Design review of a minibinder against a VWA containing CoxE family protein

The target was a VWA containing CoxE family protein from Nitrospirota, possibly a single domain of it.

Target sequence: MAPIVPDQTDLESQLGTLLRSGRTAGFSSERFDQCLRLIAQIPSPASQKAWFDLFYEQWTEFARTSDCLQGPLKESFESRLARLRAQIDQQQGRE

Starting binder: MSVVEEIIRLARAGRLDREAARRLIERFERELEELGEEEADRYYWLYYKFSYFFKNGLNREAIRELLRIAEALA

In silico complex, binder last:
């Protein structure tokens, strides 16, 4: 019997779509926020880390190549990523 | 989608090793390019996790996870 953890399949499917869209359309503040909210809800720590790493790699490439993502907005995104990363690392460290 | 079925077949048979995975990922990329945007979106989460595990370790747990996802998409 599957555990009562709603919609991990739905969460992962939505993340796949958002990451694909982000590669062509870029990352608006809303899309960035939606990705973080979905990742934070993933119940499996291994899957959560996988999706965070996938999102982080893609966002870092976008931020590196985007002339319009600078200053306070970029710093805000980086701060939110660092907080989520720390939460994920803490869970992985618990084992 | 034929690559999804092959992932299932190889994973169940214990034959999804790194060489097979590399070939399947390349095939997956080609098949995704042939699909329309809406249909391709359905499969990108499997493709992303497959690529991730190939880069980071294609161990037994990773293969079990890939099988779970592929079966959900079949």
């Amino acid at each position: 019997m599957a555990p009562i953890v709603p919609d991990q399949t739905d969460l992962e499917s939505q993340l796949g779509t958002l990451l694909r869209s982000g590669r062509t359309a870029g990352f608006s503040s809303e899309r960035f926020d939606q990705c973080l909210r979905l990742i934070a809800q993933i119940p499996s720590p291994a899957s959560q880390k996988a999706w965070f790493d996938l999102f982080y790699e893609q966002w870092t490439e976008f931020a590196r190549t985007s002339d319009c993502l600078q200053g306070p907005l970029k710093e805000s995104f980086e701060s939110r990523l660092a907080r989520l990363r720390a939460q994920i690392d803490q869970q992985q460290g618990r084992e | 989608m034929s690559v999804v079925e092959e992932i299932i077949r190889l994973a169940r048979a214990g034959r999804l090793d790194r060489e097979a995975a590399r070939r399947l990922i390349e095939r997956f990329e080609r098949e995704l390019e042939e699909l329309g945007e809406e249909e391709a979106d359905r499969y990108y989460w499997l493709y992303y996790k497959f690529s991730y595990f190939f880069k980071n370790g294609l161990n037994r747990e990773a293969i079990r996870e890939l099988l779970r996802i592929a079966e959900a998409l079949a």

All structures and outcomes described here were computed, and none was measured by experiment.

The first candidate carried Y52->Q + E65->A, and its predicted effect on binding was detrimental. It removed an aromatic ring from the binder's third helix and a negative charge from its fourth. Neither it nor the starting binder docked reliably, so contacts could not explain the drop, and the start remained the working design.

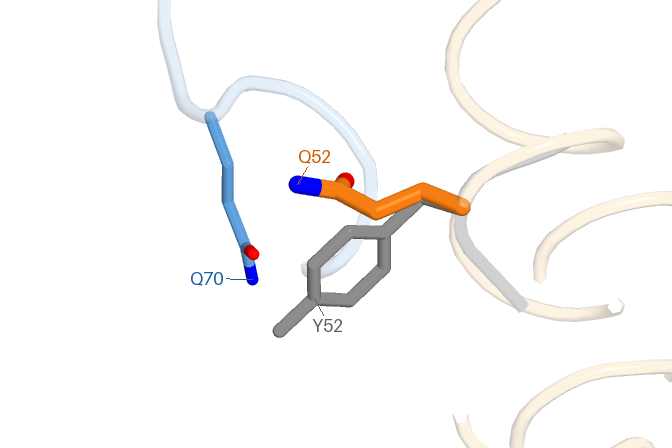
Y52->Q near target Q70, with the old binder laid onto the new pose, the old side chain in gray, the new one in orange and the target in blue. The close-ups each come from a single predicted structure, whose polar contacts are dashed; only those that persist from model to model count as bonds in the text.

The E37->D + K49->E candidate was predicted to bind less well than the working design. Both swaps were in the third helix, one shortening an acidic side chain and the other reversing a charge. The binder's placement stayed uncertain, and the two effects could not be separated.

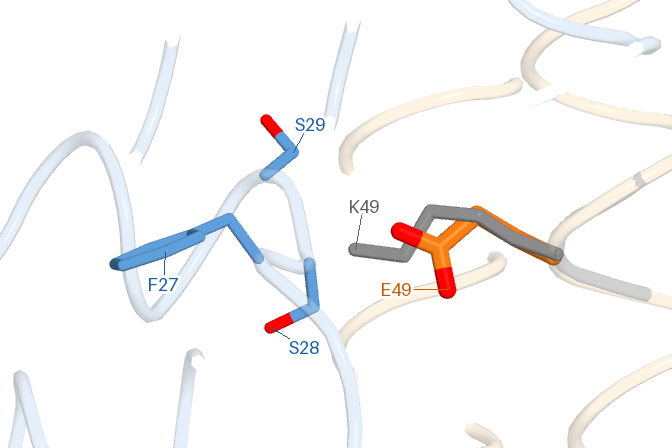
K49->E with target F27, S28 and S29, the old binder laid onto the new pose.

The binder was next changed by K49->Q, and the modelled result was impaired binding. Glutamine removed the positive charge but kept the position polar. No dependable interface emerged to account for the loss.

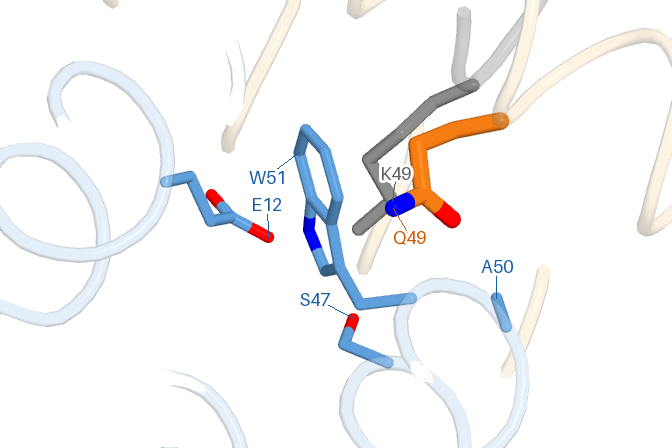
K49->Q with target E12, S47, A50 and W51.

Y52->T came out behind the working design in predicted binding. A small, branched side chain replaced the ring, and threonine generally suits a helix less well, but without a settled pose the cause remained open.

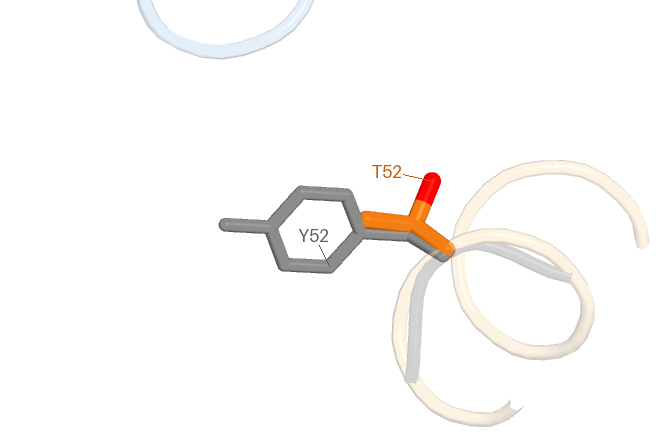
Y52->T with the old binder laid onto the new pose and no target residue close enough to be drawn.

For Y44->A + Y52->I, the computed verdict was no appreciable change. Two tyrosines of the third helix became aliphatic residues, and the binder still had no well-defined site on the target. The tie therefore said little about either position.

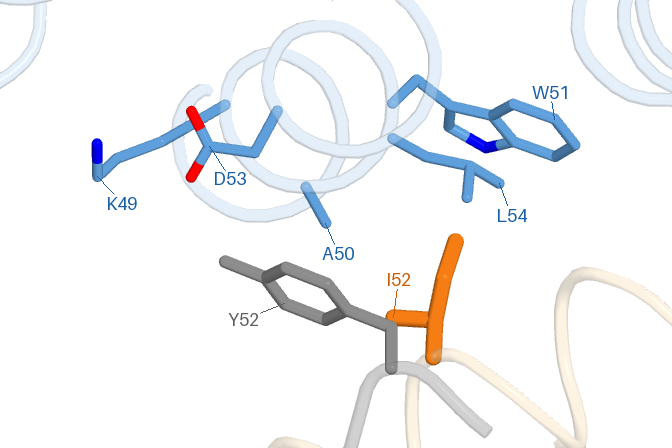
Y52->I with target K49, A50, W51, D53 and L54.

Predicted binding was also about unchanged with E37->W. Trading an acid for a large aromatic side chain in the third helix did not settle the docking, and the starting sequence stayed in place.

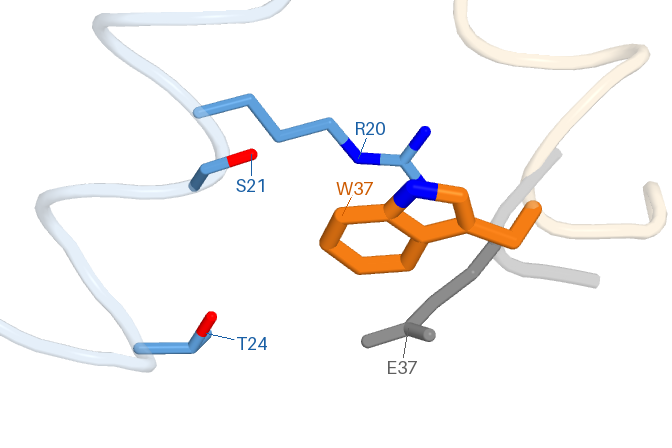
E37->W with target R20, S21 and T24.

The swap K49->L brought a large gain in predicted binding. The binder now docked confidently, with the new leucine of its third helix lying against target W51. A tryptophan ring offers a broad nonpolar face, and leucine probably covered it without the cost of burying a charged or polar tip. Since glutamine had not helped, removing the charge was evidently not enough. This candidate became the working design.

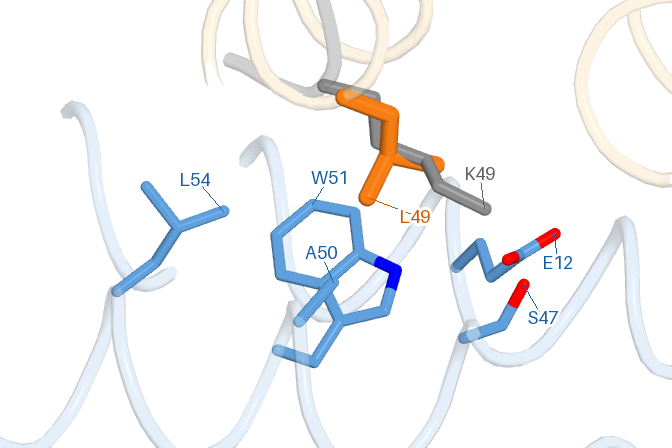
K49->L with target E12, S47, A50, W51 and L54.

D41->N finished roughly level with the working design in the predictions. Binder D41, in the third helix, had rested against target R20 and formed a salt bridge with it. Asparagine kept the packing and offered a hydrogen bond instead, which suggested that a neutral polar partner served this arginine about as well. The aspartate was retained.

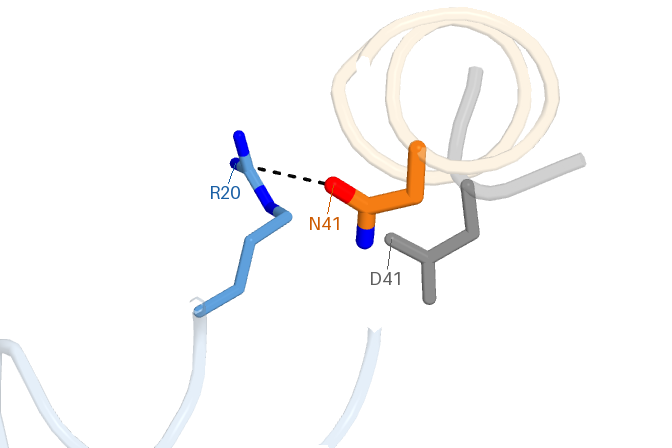
D41->N with target R20.

The modelled effect of W45->L + F53->I was severely detrimental. In the working design, binder W45 had touched target T9, E12 and W51, while binder F53 had covered target A46 and A50. With both rings gone from the third helix, the docking became unreliable. Alanines leave room for a broad side chain to approach a helix, and isoleucine may have filled that room poorly, but either swap could have caused the loss.

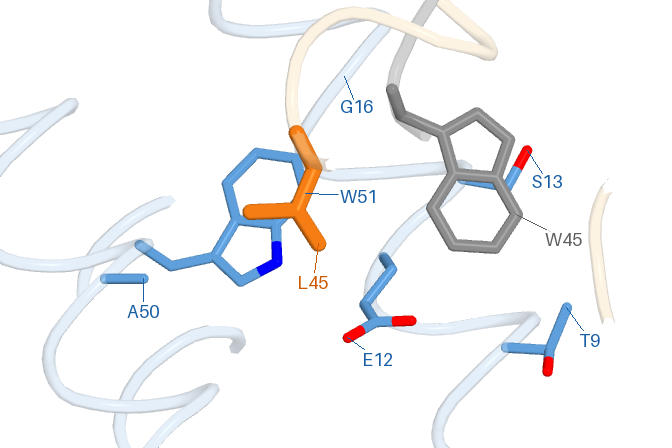
W45->L with target T9, E12, S13, G16, A50 and W51.

With D17->S + L49->R, predicted binding was weaker. Binder position 17 lay in a loop and made no lasting contact with the target in either form. The arginine still lay against target W51, perhaps through its long stem and flat tip, and added a salt bridge to target E12.

The surrounding contacts shifted, however. Binder Y48 gained target G16, L19 and W51, while binder F53 left target A46 and A50 and binder E65 lost its hydrogen bond to target Q8. The new contacts apparently did not repay those losses, although an indirect effect of the loop swap could not be excluded.

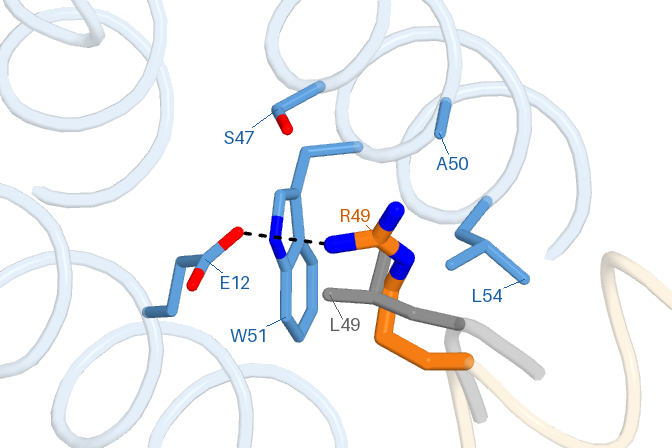
L49->R with target E12, S47, A50, W51 and L54.

The next candidate carried Y44->F + L49->N, and a steep fall in binding was predicted. Binder Y44 had leaned on target R20 and binder L49 on target W51, but the new sequence had no trustworthy pose. The phenylalanine lacked only a hydroxyl, whereas the short, polar asparagine gave up much of leucine's nonpolar surface, making it the likelier cause.

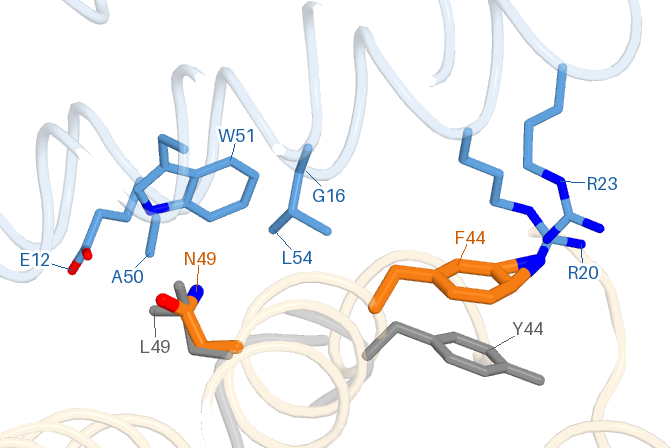
L49->N + Y44->F with target E12, G16, R20, R23, A50, W51 and L54.

L49->H + Y52->N landed far behind the working design in computed binding. Binder Y52 had lain across target A50 and D53 and hydrogen-bonded to the latter. Asparagine was much shorter, and histidine put a polar ring where leucine had met target W51. The defined pose disappeared, plausibly because two neighboring patches lost nonpolar cover together.

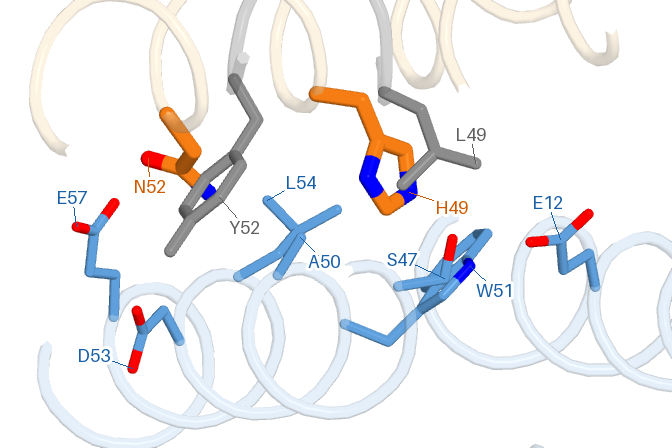
L49->H + Y52->N with target E12, S47, A50, W51, D53, L54 and E57.

Taken alone, Y44->F was predicted to be inconsequential. The ring stayed against target R20, so the hydroxyl appeared dispensable. Binder E65 lost its packing against target S44 and S47 at no evident cost. The result pointed more firmly to the asparagine as the trouble in Y44->F + L49->N, and the working design kept its tyrosine.

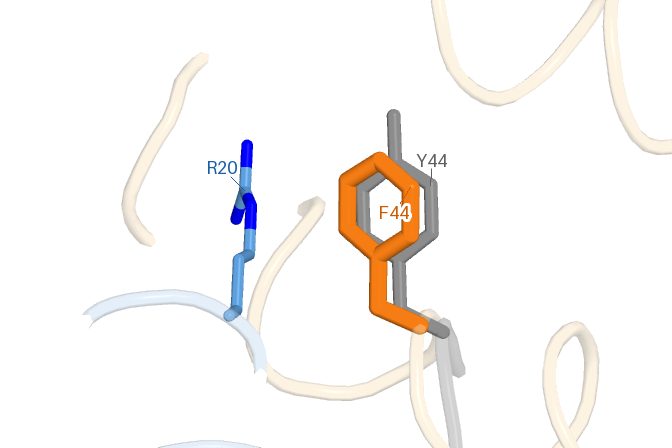
Y44->F with target R20.

Modelled binding was badly impaired in the L49->F + F53->L candidate. The pair exchanged the aliphatic side chain on target W51 with the aromatic one on target A46 and A50, and the binder no longer docked with confidence. The overall composition was the same, so shape at one or both positions seemed to matter beyond simple hydrophobicity.

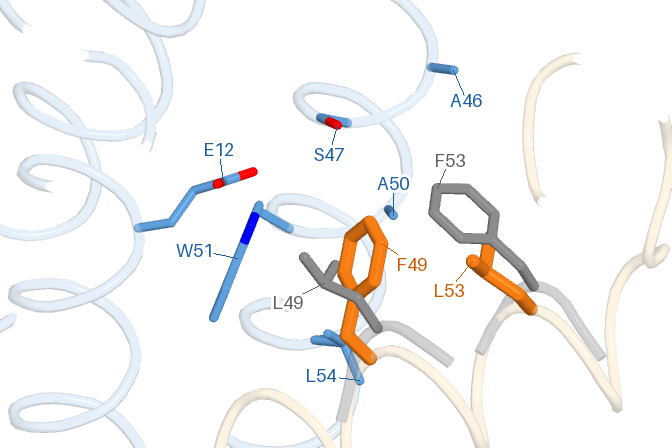
L49->F + F53->L with target E12, A46, S47, A50, W51 and L54.

The binder was then changed by E65->D, and a large predicted loss of binding followed. From the fourth helix, the glutamate had hydrogen-bonded to target Q8, S44 and S47 and packed against both serines, despite lying near the like charge of target E12. Aspartate, one carbon shorter, kept the bonds to the serines but lost the bond to Q8 and the packing, and moving clear of E12 did not compensate. Because Y44->F had shed the same packing harmlessly, the reach to target Q8 was the more likely explanation.

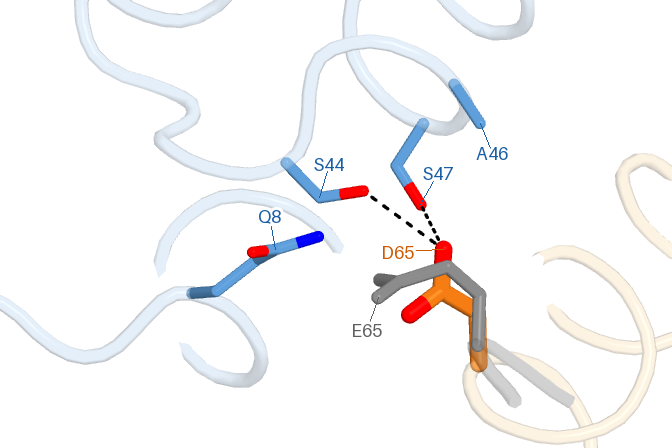
E65->D with target Q8, S44, A46 and S47.

Y52->M + I69->N fell behind the working design in predicted binding. Methionine kept contact with target A50 and D53 and extended to E57, but the tyrosine's hydrogen bond to D53 was gone. Binder position 69, in the fourth helix, only grazed target E12 before and after.

Elsewhere, binder D41 gained a salt bridge to target R23, and binder L49 and F53 picked up target A50 and S47 respectively. Against that, binder Y44 left target R20, binder W45 left target E12, and binder E65 lost its hydrogen bond to target S44. The missing polar bonds may have outweighed the gains, though neither swap was isolated.

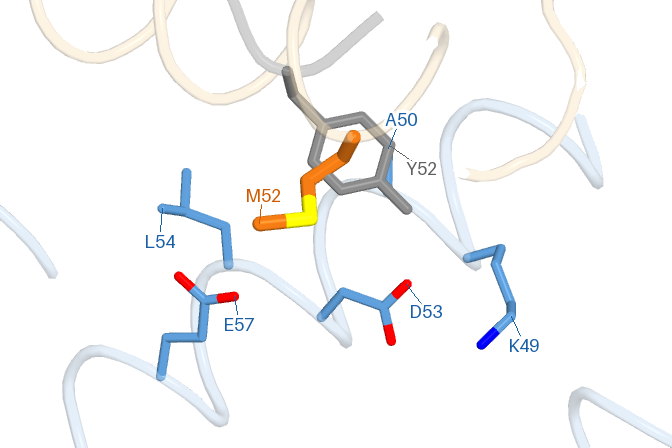
Y52->M with target K49, A50, D53, L54 and E57.

For Y44->F + W45->P, the computed verdict was strongly beneficial. The phenylalanine stayed on target R20, and the proline kept the tryptophan's contacts with target E12 and W51 while giving up T9. Binder Y48 now settled against target G16 and W51, and binder I69 against target E12, while binder E65 lost its packing on target S44.

Y44->F alone had made little difference, so the proline probably drove the gain, although it was never tried by itself. Proline usually disturbs a helix, but here its compact ring, or a small bend in the backbone, may have let the neighbors move closer. A glycine such as target G16 leaves a helix surface open to an approaching aromatic ring. Both swaps entered the working design.

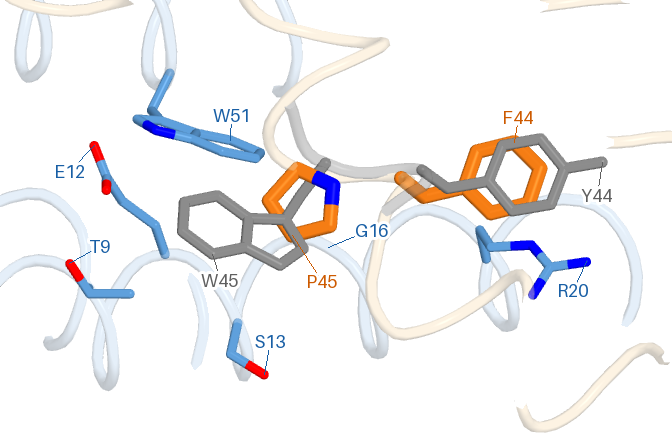
W45->P + Y44->F with target T9, E12, S13, G16, R20 and W51.

The E65->F + I69->Y candidate was predicted to bind far less well, and it lacked a reliable pose. Phenylalanine could not supply the glutamate's hydrogen bonds to target Q8, S44 and S47, and tyrosine added bulk where isoleucine had fitted against target E12. The result agreed with the earlier sensitivity of binder position 65, though crowding at 69 may also have contributed.

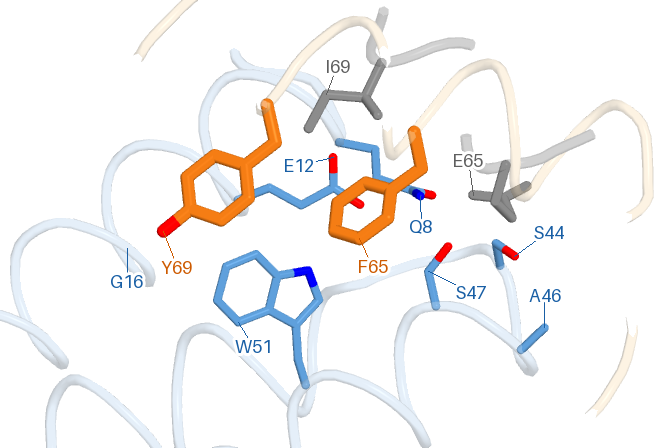
E65->F + I69->Y with target Q8, E12, G16, S44, A46, S47 and W51.

The swap R68->K had essentially no net effect on modelled binding. In the binder's fourth helix, the arginine had packed against target Q8, hydrogen-bonded to T9 and formed a salt bridge with E12. Lysine merely brushed Q8, while binder A72 came into contact with target T9. The contacts did not readily explain why so much could be lost so cheaply, and the arginine was retained.

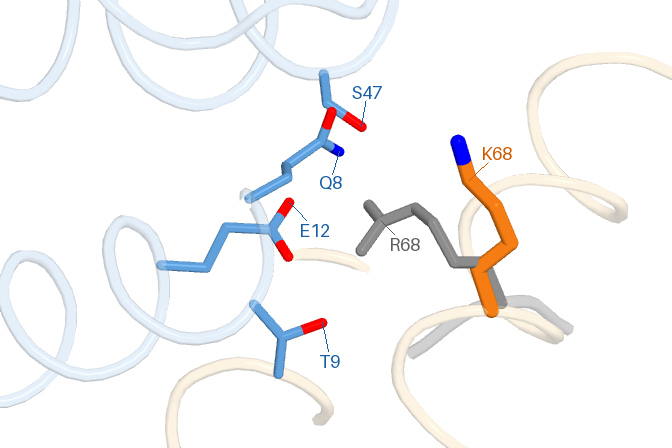
R68->K with target Q8, T9, E12 and S47.

The best design overall carried Y44->F + W45->P + K49->L. It had a confident modelled interface and was predicted to bind far better than the start.

Final binder: MSVVEEIIRLARAGRLDREAARRLIERFERELEELGEEEADRYFPLYYLFSYFFKNGLNREAIRELLRIAEALA

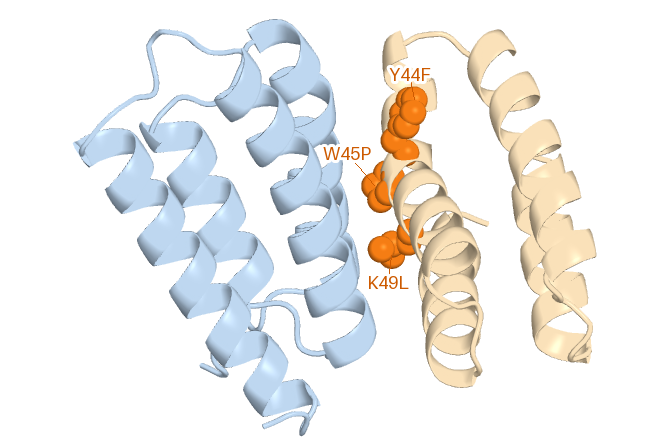
The final complex, with the target in pale blue, the binder in pale orange and the side chains that differ from the start as orange spheres.

The predictions favored a binder that covered target W51 with closely fitting side chains from its third helix: leucine at 49, proline at 45 and tyrosine at 48, the last also resting on target G16. Next to these, they favored keeping binder F53 over target A46 and A50, and binder Y52 across target A50, D53 and L54 with its hydrogen bond to D53, although the evidence for both came from paired swaps. In the fourth helix, they favored a full-length glutamate at 65 that could reach target Q8, S44 and S47 together, with binder I69 against target E12.

Other positions appeared more tolerant. Target R20 accepted aspartate or asparagine at binder 41 and either tyrosine or phenylalanine at 44, and binder 68 could be arginine or lysine. The predictions weighed against charged or polar residues at binder 49, a shortened acid at 65, exchanging the side chains at 49 and 53, and placing aromatic rings at both 65 and 69.